The target is a WbuC family cupin fold metalloprotein from a Pseudomonadota bacterium.

Target sequence: MREAPGALFNDQSCLVVDQTMVEEIKQRALSDPRGRFRLCLHHRPSDGVQQMIIACTPRSYSAPHRHPGRVLSYQMIEGRLSVVLFDDNGRVEQVFRLGGDGPFCLWLGASQWYMPLAETETAVFCEVLQGPNADDQAVEWAPWAPEEGGPEAAAYLRKLGCDVLGIGVEYEKQGLDCPDVTGKVVA

Starting minibinder: MKKEDKKELIQIYLALYNNKSEENFKKLKEFFIKLGYDEADYESNRDLFSIIATMAEDILEELKK

Predicted structure:
């Protein structure tokens, strides 16, 4: 495996992913600065096929975005994940709840604004995306949403998670405090 | 990460926060190469900025303890 920021790249011609590897990726996501971590089954961002196993936490903010001219698919491995779809004005248009007893495979067309949001401490899924993914034009970022790492990101993610997706209600039903975007309990 | 590297990270982040110029992203990429990352494995300047911004927040929060 070759290490990169927030990722591992497969350096073998053939790779089998097992539960031990999934557990390792989950632990990396829990401690990662962005609250997510990926094992890229492809070798480099320049490859024509991007396939990765991603562990994501509720504090992870992958800002709303879309892939012009490229399609993608998500396949759930464990945990629960919401995929939020937005219209061109940034209003929530639809939410697909994946994992658990629900659907486990999602196909997204090229022009669809979307954001994944983990509903469990970790959500693990496989993503397949048309490559290459090695430049700033590969992704179109939603102009109405705050930048990842920016000062408004945490509040935006928390509001979306708590108000729209019911995450706060789920934590209250389990006797837990609702975490902020970083996974920290807010006083 | 070493104390000196944490300071350099914060300085690079603050420079990028104020000005997302090609020159400032070059400094970020050189910093990641110093930490042992291959430049061919990074995806985008925006992705790199999100990483350093979140790392900087973790360092600042740790210093409050």
């Amino acid at each position: 495996m070759r290490e990169a920021p927030g990722a591992l790249f497969n350096d073998q011609s053939c790779l089998v992913v097992d539960q031990t590897m999934v557990e390792e990726i989950k632990q990396r996501a829990l401690s990662d600065p962005r609250g997510r971590f990926r094992l890229c089954l492809h070798h480099r961002p320049s490859d024509g096929v991007q396939q990765m196993i991603i562990a994501c936490t509720p504090r992870s903010y992958s800002a709303p975005h879309r892939h012009p001219g490229r399609v993608l698919s998500y396949q759930m491995i464990e945990g629960r994940l919401s995929v939020v779809l937005f219209d061109d004005n940034g209003r929530v248009e639809q939410v697909f709840r994946l994992g658990g007893d629900g659907p486990f495979c999602l196909w997204l067309g090229a022009s669809q604004w979307y954001m994944p949001l983990a509903e469990t401490e970790t959500a693990v899924f496989c993503e397949v995306l048309q490559g290459p993914n090695a430049d700033d034009q590969a992704v179109e970022w939603a102009p109405w949403a705050p930048e990842e790492g920016g000062p408004e990101a945490a509040a935006y993610l928390r509001k979306l998670g708590c108000d729209v997706l019911g995450i706060g209600v789920e934590y209250e039903k389990q006797g837990l405090d609702c975490p902020d975007v970083t996974g920290k309990v807010v006083a | 990460m070493k104390k000196e590297d944490k300071k350099e990270l914060i300085q690079i982040y603050l420079a990028l926060y104020n000005n997302k110029s090609e020159e400032n992203f070059k400094k970020l990429k050189e910093f990641f190469i110093k930490l042992g990352y291959d430049e061919a494995d990074y995806e985008s300047n925006r992705d790199l900025f999100s990483i350093i911004a979140t790392m900087a927040e973790d360092i600042l929060e740790e210093l409050k303890k």

All structures and outcomes here were computed, and none was confirmed by experiment.

## Variant 1

Three binder residues were mutated: D to G at position 38, in a loop, and A to D at position 53 and D to H at position 58, both in helix 3. The starting design had no reliable placement on the target, so their original contacts were unknown. The variant's predicted grip was looser than before. It also lacked a reliable placement, leaving no contacts to explain the result.

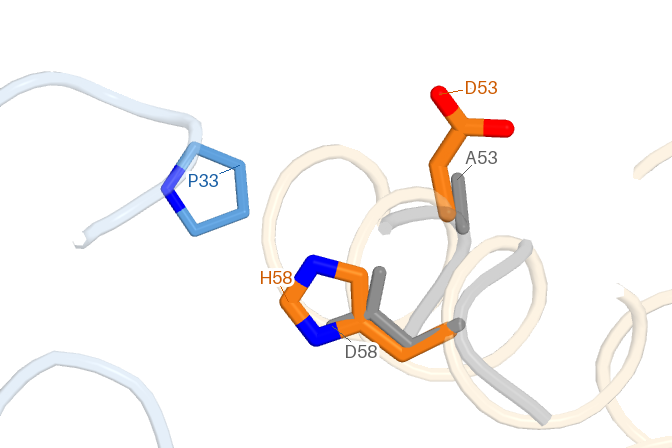
D58H and A53D near target P33, with the old binder overlaid on the new pose, old side chains gray, new ones orange and target residues blue. Here and below, any dashes link polar atoms that lie close in one sampled model; the text counts only contacts that most of the models share.

## Variant 2

The starting design, still the baseline, received D to T at position 38 and E to Q at position 61, in helix 3. Neither residue had known contacts. The computed verdict was reduced binding. Each mutation removed a negative charge, but without a dependable pose the cause remained unclear.

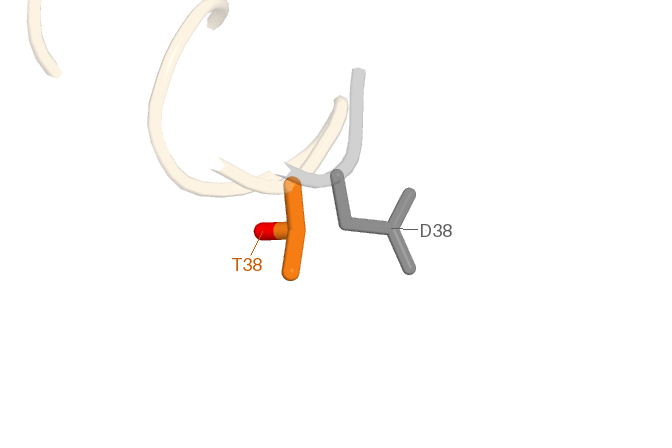
D38T, with the old binder overlaid on the new pose and no target residue close enough to draw.

## Variant 3

Helix 3 received T to N at position 54 and D to Q at position 58, again without known contacts. With this pair, predicted binding improved, and the variant became the baseline.

A defined pose emerged, with N54 against target P33 and R34, and Q58 against P33. Neutral amides may suit this patch because they can rest on a proline ring while staying hydrated. Neither mutation was tested alone.

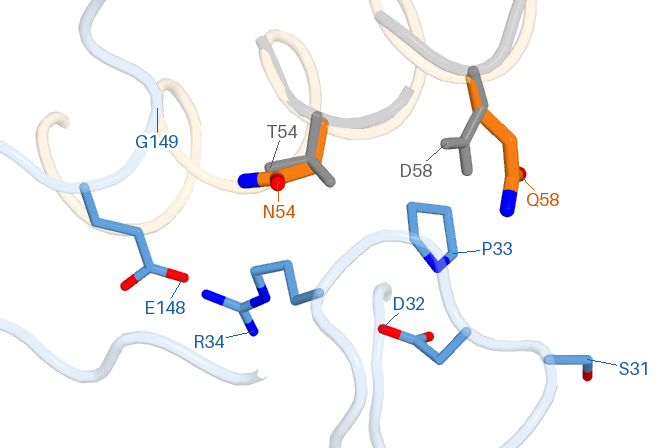
T54N and D58Q beside target S31, D32, P33, R34, E148 and G149.

## Variant 4

The mutations were K to M at position 20 and M to N at position 55. Loop residue K20 had formed a salt bridge with target E147, while M55 in helix 3 lay against target P33. In a word, the prediction was worse, and by a wide margin.

The pose became uncertain. Methionine cannot form a salt bridge, and asparagine offers proline less nonpolar surface, so either loss could have been responsible.

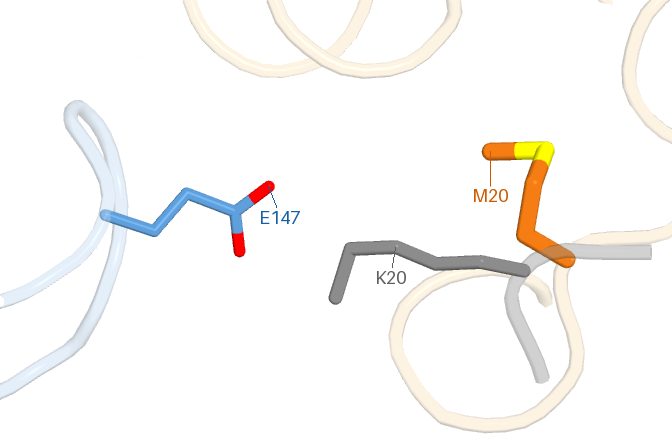
K20M near target E147, overlaid on the earlier pose.

## Variant 5

The single mutation was N to Y at position 45, in helix 3, where the binder had a backbone hydrogen bond with target D136. Applied to the baseline, it strongly disfavored predicted binding.

No reliable pose remained. Tyrosine has the same backbone groups as asparagine, so its bulky ring may have disturbed the close approach that the bond required.

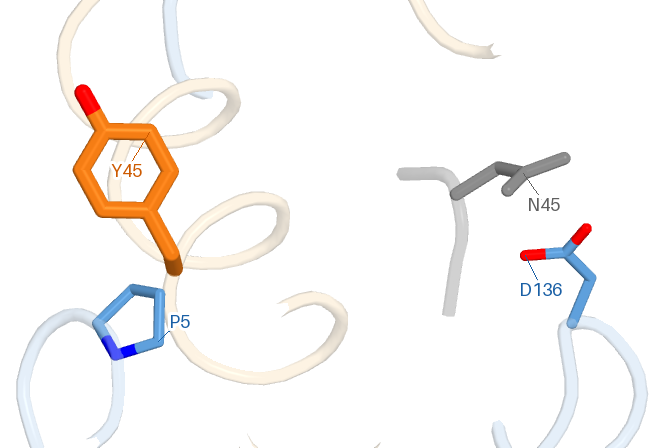
N45Y near target P5 and D136, overlaid on the earlier pose.

## Variant 6

This variant combined Y to F at position 37, E to D at position 43 and I to P at position 51. Loop residue Y37 had rested on target E3, A4 and P5, and helical I51 on target P5 and R34. E43, also in the loop, had bridged to target R38, touched P45 and N133, and made a backbone hydrogen bond with D135. The target was predicted to find this a far looser partner.

The binder lost its defined placement. Proline probably disrupted helix 3, although the shorter acid or the missing hydroxyl could also have contributed.

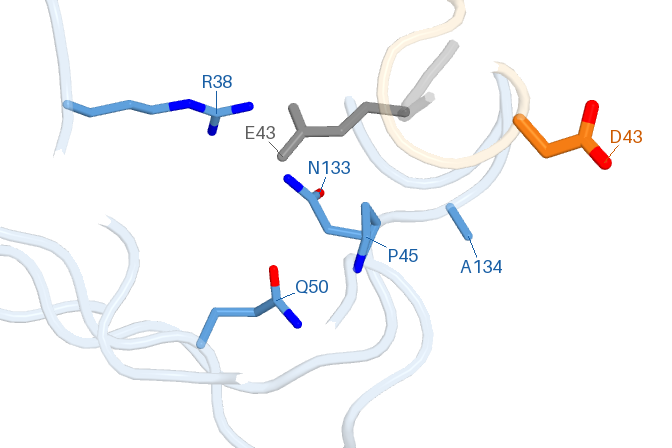
E43D among target R38, P45, Q50, N133 and A134, overlaid on the earlier pose.

## Variant 7

Three loop residues changed: K to R at position 20, Y to L at position 37 and D to Y at position 41. K20 had paired with target E147, and Y37 had covered target E3 to P5. D41 had touched target F9 and formed salt bridges with R2 and R44. The modelled grip was much looser than before.

The pose was unresolved. Removing an acid from between two arginines was a plausible cause, though it could not be separated from the other mutations.

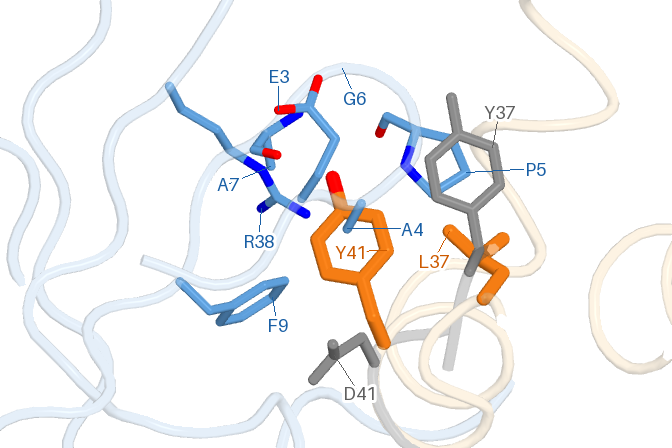
D41Y and Y37L near target E3, A4, P5, F9 and R38, overlaid on the earlier pose.

## Variant 8

The mutations were Y to V at position 13, Y to L at position 42 and I to T at position 51. Y13 in helix 1 had only grazed target G149, and loop residue Y42 had grazed target P45 and A134. I51 had sat against target P5 and R34. The computed verdict was sharply reduced binding.

No dependable pose was found. The smaller, polar threonine may have weakened a hydrophobic contact, or the tyrosines may have supported the binder's own fold.

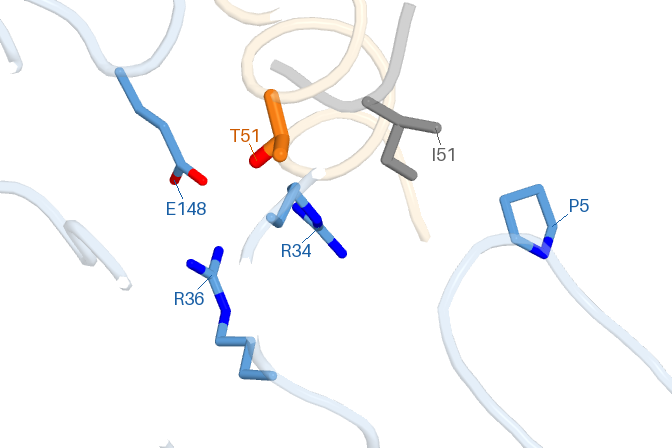
I51T near target P5, R34, R36 and E148, overlaid on the earlier pose.

## Variant 9

The only mutation was S to G at position 44, in the loop just before helix 3. The serine had lain against target D136. With glycine, predicted binding improved greatly, and this became the baseline.

G44 only brushed target A134, D135 and D136. Elsewhere, binder R46 gained a backbone hydrogen bond to target D136 and binder S50 a hydrogen bond to target E148, while binder E43 lost its backbone bond with target D135. Glycine is small and tolerates unusual backbone angles, which probably let helix 3 seat better.

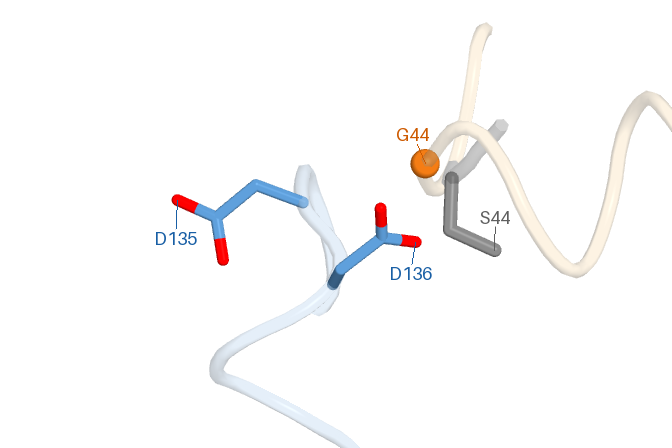
S44G beside target D135 and D136.

## Variant 10

The mutation was A to D at position 40, a loop site that had rested against target R44. Summed up in a word, the prediction was worse, substantially so.

D40 kept that contact and added a salt bridge with target R44 and a backbone hydrogen bond to target R2. However, binder D38 lost its own bridge to R44. Binder Y37 lost contact with target E3, and binder D41 traded packing against target R2 for A4. The extra acid apparently competed with its neighbors and displaced the loop, so a new salt bridge was no guarantee of a gain.

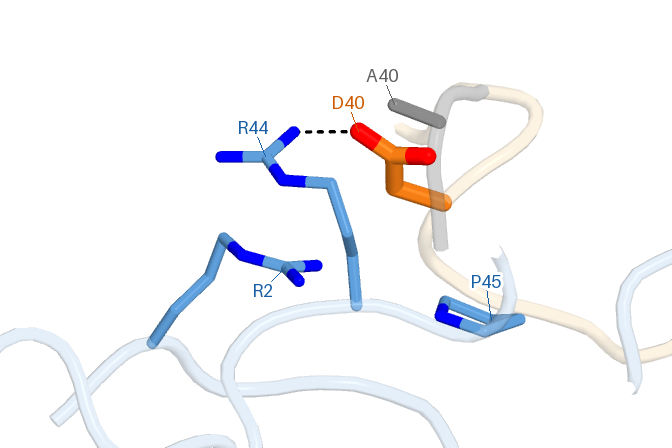
A40D beside target R2, R44 and P45.

## Variant 11

Helix 3 received R to E at position 46, D to E at position 47 and A to G at position 53. Besides its backbone bond to target D136, R46 had leaned on target W141. D47 had paired with target R34, and A53 had touched target G149. Applied to the baseline, the set heavily disfavored modelled binding.

The placement became unreliable. Possible causes included charge reversal beside an acidic target loop, altered salt bridge geometry and a helix loosened by glycine.

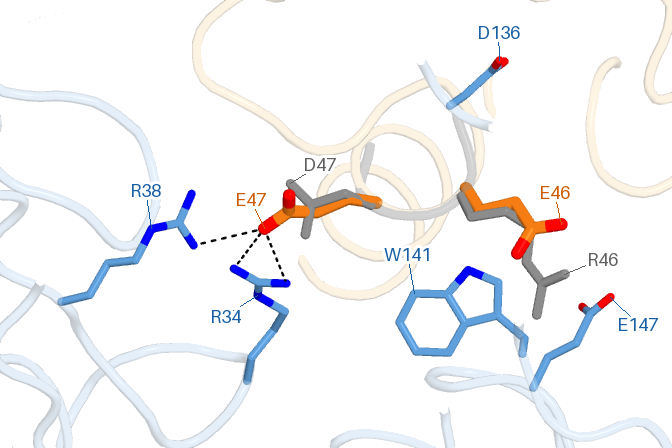
R46E and D47E near target R34, R38, D136, W141 and E147.

## Variant 12

The mutations were D to Y at position 38, G to H at position 44 and F to L at position 49. D38 had bridged to target R44, G44 had skimmed target A134 to D136, and F49 in helix 3 had lain against target E147. The target was expected to find this a much looser partner.

No pose could be trusted. Histidine may have crowded the turn, but the lost charge and aromatic ring were also candidates.

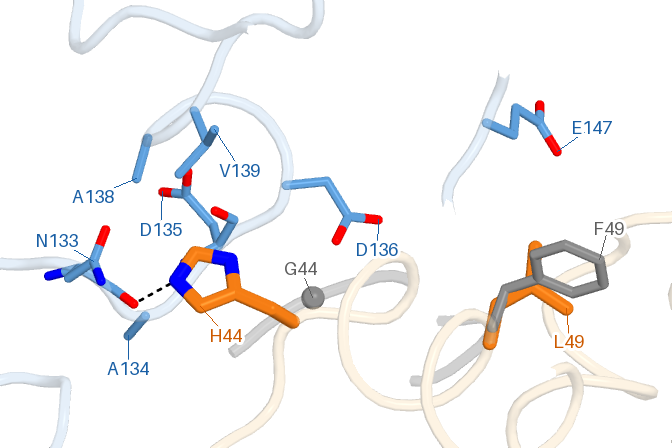
G44H and F49L near target N133, A134, D135, D136 and E147.

## Variant 13

N to Y at position 45 was tried on the baseline carrying G44. N45 still had its backbone hydrogen bond with target D136. The predicted grip was far looser than before.

The pose again dissolved. A neighboring glycine did not make tyrosine acceptable, supporting the inference that this site tolerates bulk poorly.

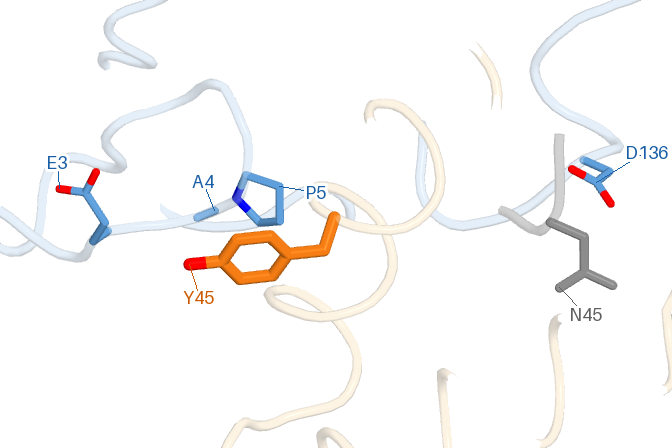
N45Y near target E3, A4, P5 and D136, overlaid on the earlier pose.

## Variant 14

This variant combined I to E at position 33, Y to F at position 42 and E to K at position 57. I33 in helix 2 and E57 in helix 3 had no persistent target contacts, and Y42 had just reached target P45 and A134. The computed verdict was improved binding, making this the baseline.

K57 hydrogen bonded to the backbone of target G149 and G150, while binder S50 lost its bond to target E148. E33 stayed clear of the target, and F42 kept the same light contacts. Lysine can donate hydrogen bonds to exposed carbonyls and suits an acidic neighborhood, making it the likeliest contributor, though it was never isolated.

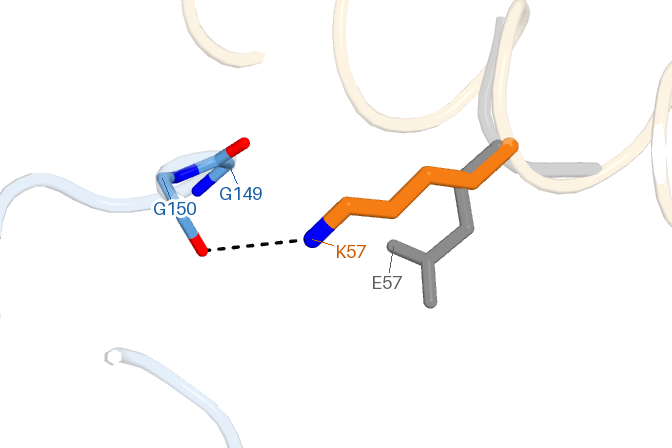
E57K beside target G149 and G150.

## Variant 15

Helix 3 received S to A at position 50, N to Y at position 54 and Q to L at position 58. S50 had hydrogen bonded to target R34 and touched E148. N54 had lain against target P33 and R34, while Q58 had touched target P33 and bonded to the S31 backbone. With these mutations, predicted binding weakened greatly.

A50 and L58 kept their packing but lost the hydrogen bonds, and Y54 spread onto target E148 and G149. The added surface apparently could not replace the polar interactions, or the ring itself fitted poorly.

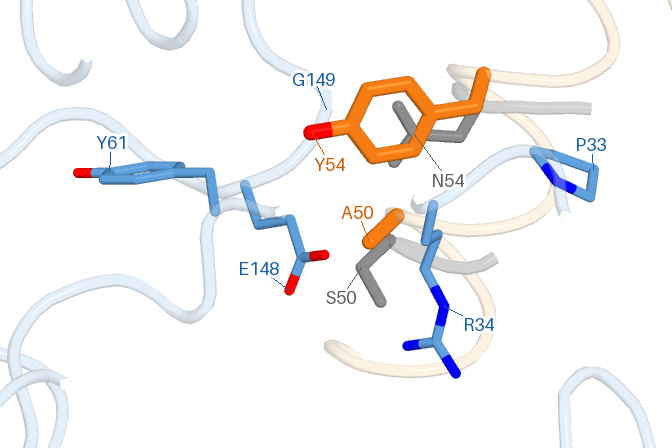
N54Y and S50A near target P33, R34, Y61, E148 and G149.

## Variant 16

The mutations were G to H at position 44 and R to L at position 46. G44 had lightly touched target A134 to D136. R46 had a backbone bond with target D136 and lay along W141 and E147. In a word, the prediction was worse, and markedly so.

No reliable placement survived. Crowding by histidine and loss of a positive charge near acidic residues were both plausible causes, and neither was tested alone.

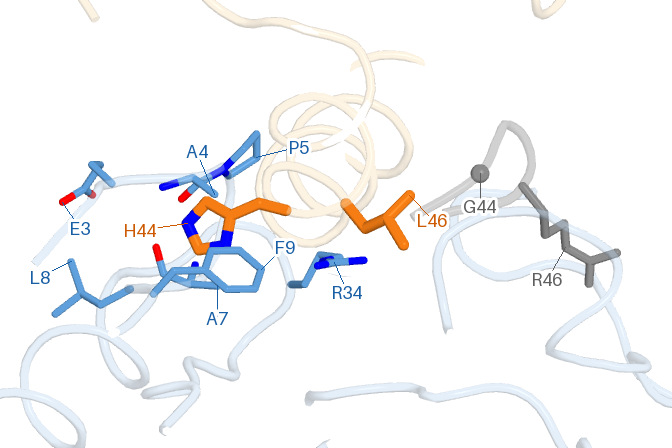
G44H and R46L with target E3, A4, P5, F9 and R34, overlaid on the earlier pose.

## The resulting design

The best design was variant 14, which carried E33, F42, G44, N54, K57 and Q58 and was predicted to bind far better than the start.

Final sequence: MKKEDKKELIQIYLALYNNKSEENFKKLKEFFEKLGYDEADFEGNRDLFSIIANMAKQILEELKK

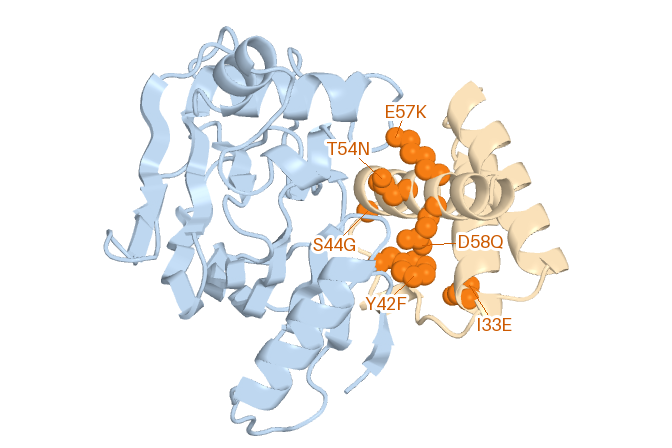
The final complex, with the target pale blue, the binder pale orange and side chains that differ from the start as orange spheres.

## What the target wants

The predictions favored an interface carried by the binder's loop at 37 to 44 and helix 3. Binder acids D38, D41, E43 and D47 met target arginines R2, R34, R38 and R44. Binder K20, R46 and K57 brought positive charge to the target's acidic stretch from E147 to G150, with binder F49 and A53 alongside. Binder F32, Y37 and I51 covered target P5, and binder M55 covered target P33. Near target S31 to R34, the preferred binder side chains were polar: S50, N54 and Q58.

The clearest lessons came from single mutations, which favored glycine over serine at 44, asparagine over tyrosine at 45 and alanine over aspartate at 40. Combined mutations argued more tentatively against proline or glycine within helix 3, removing paired charges, and trading its hydrogen bonding side chains for hydrophobic ones.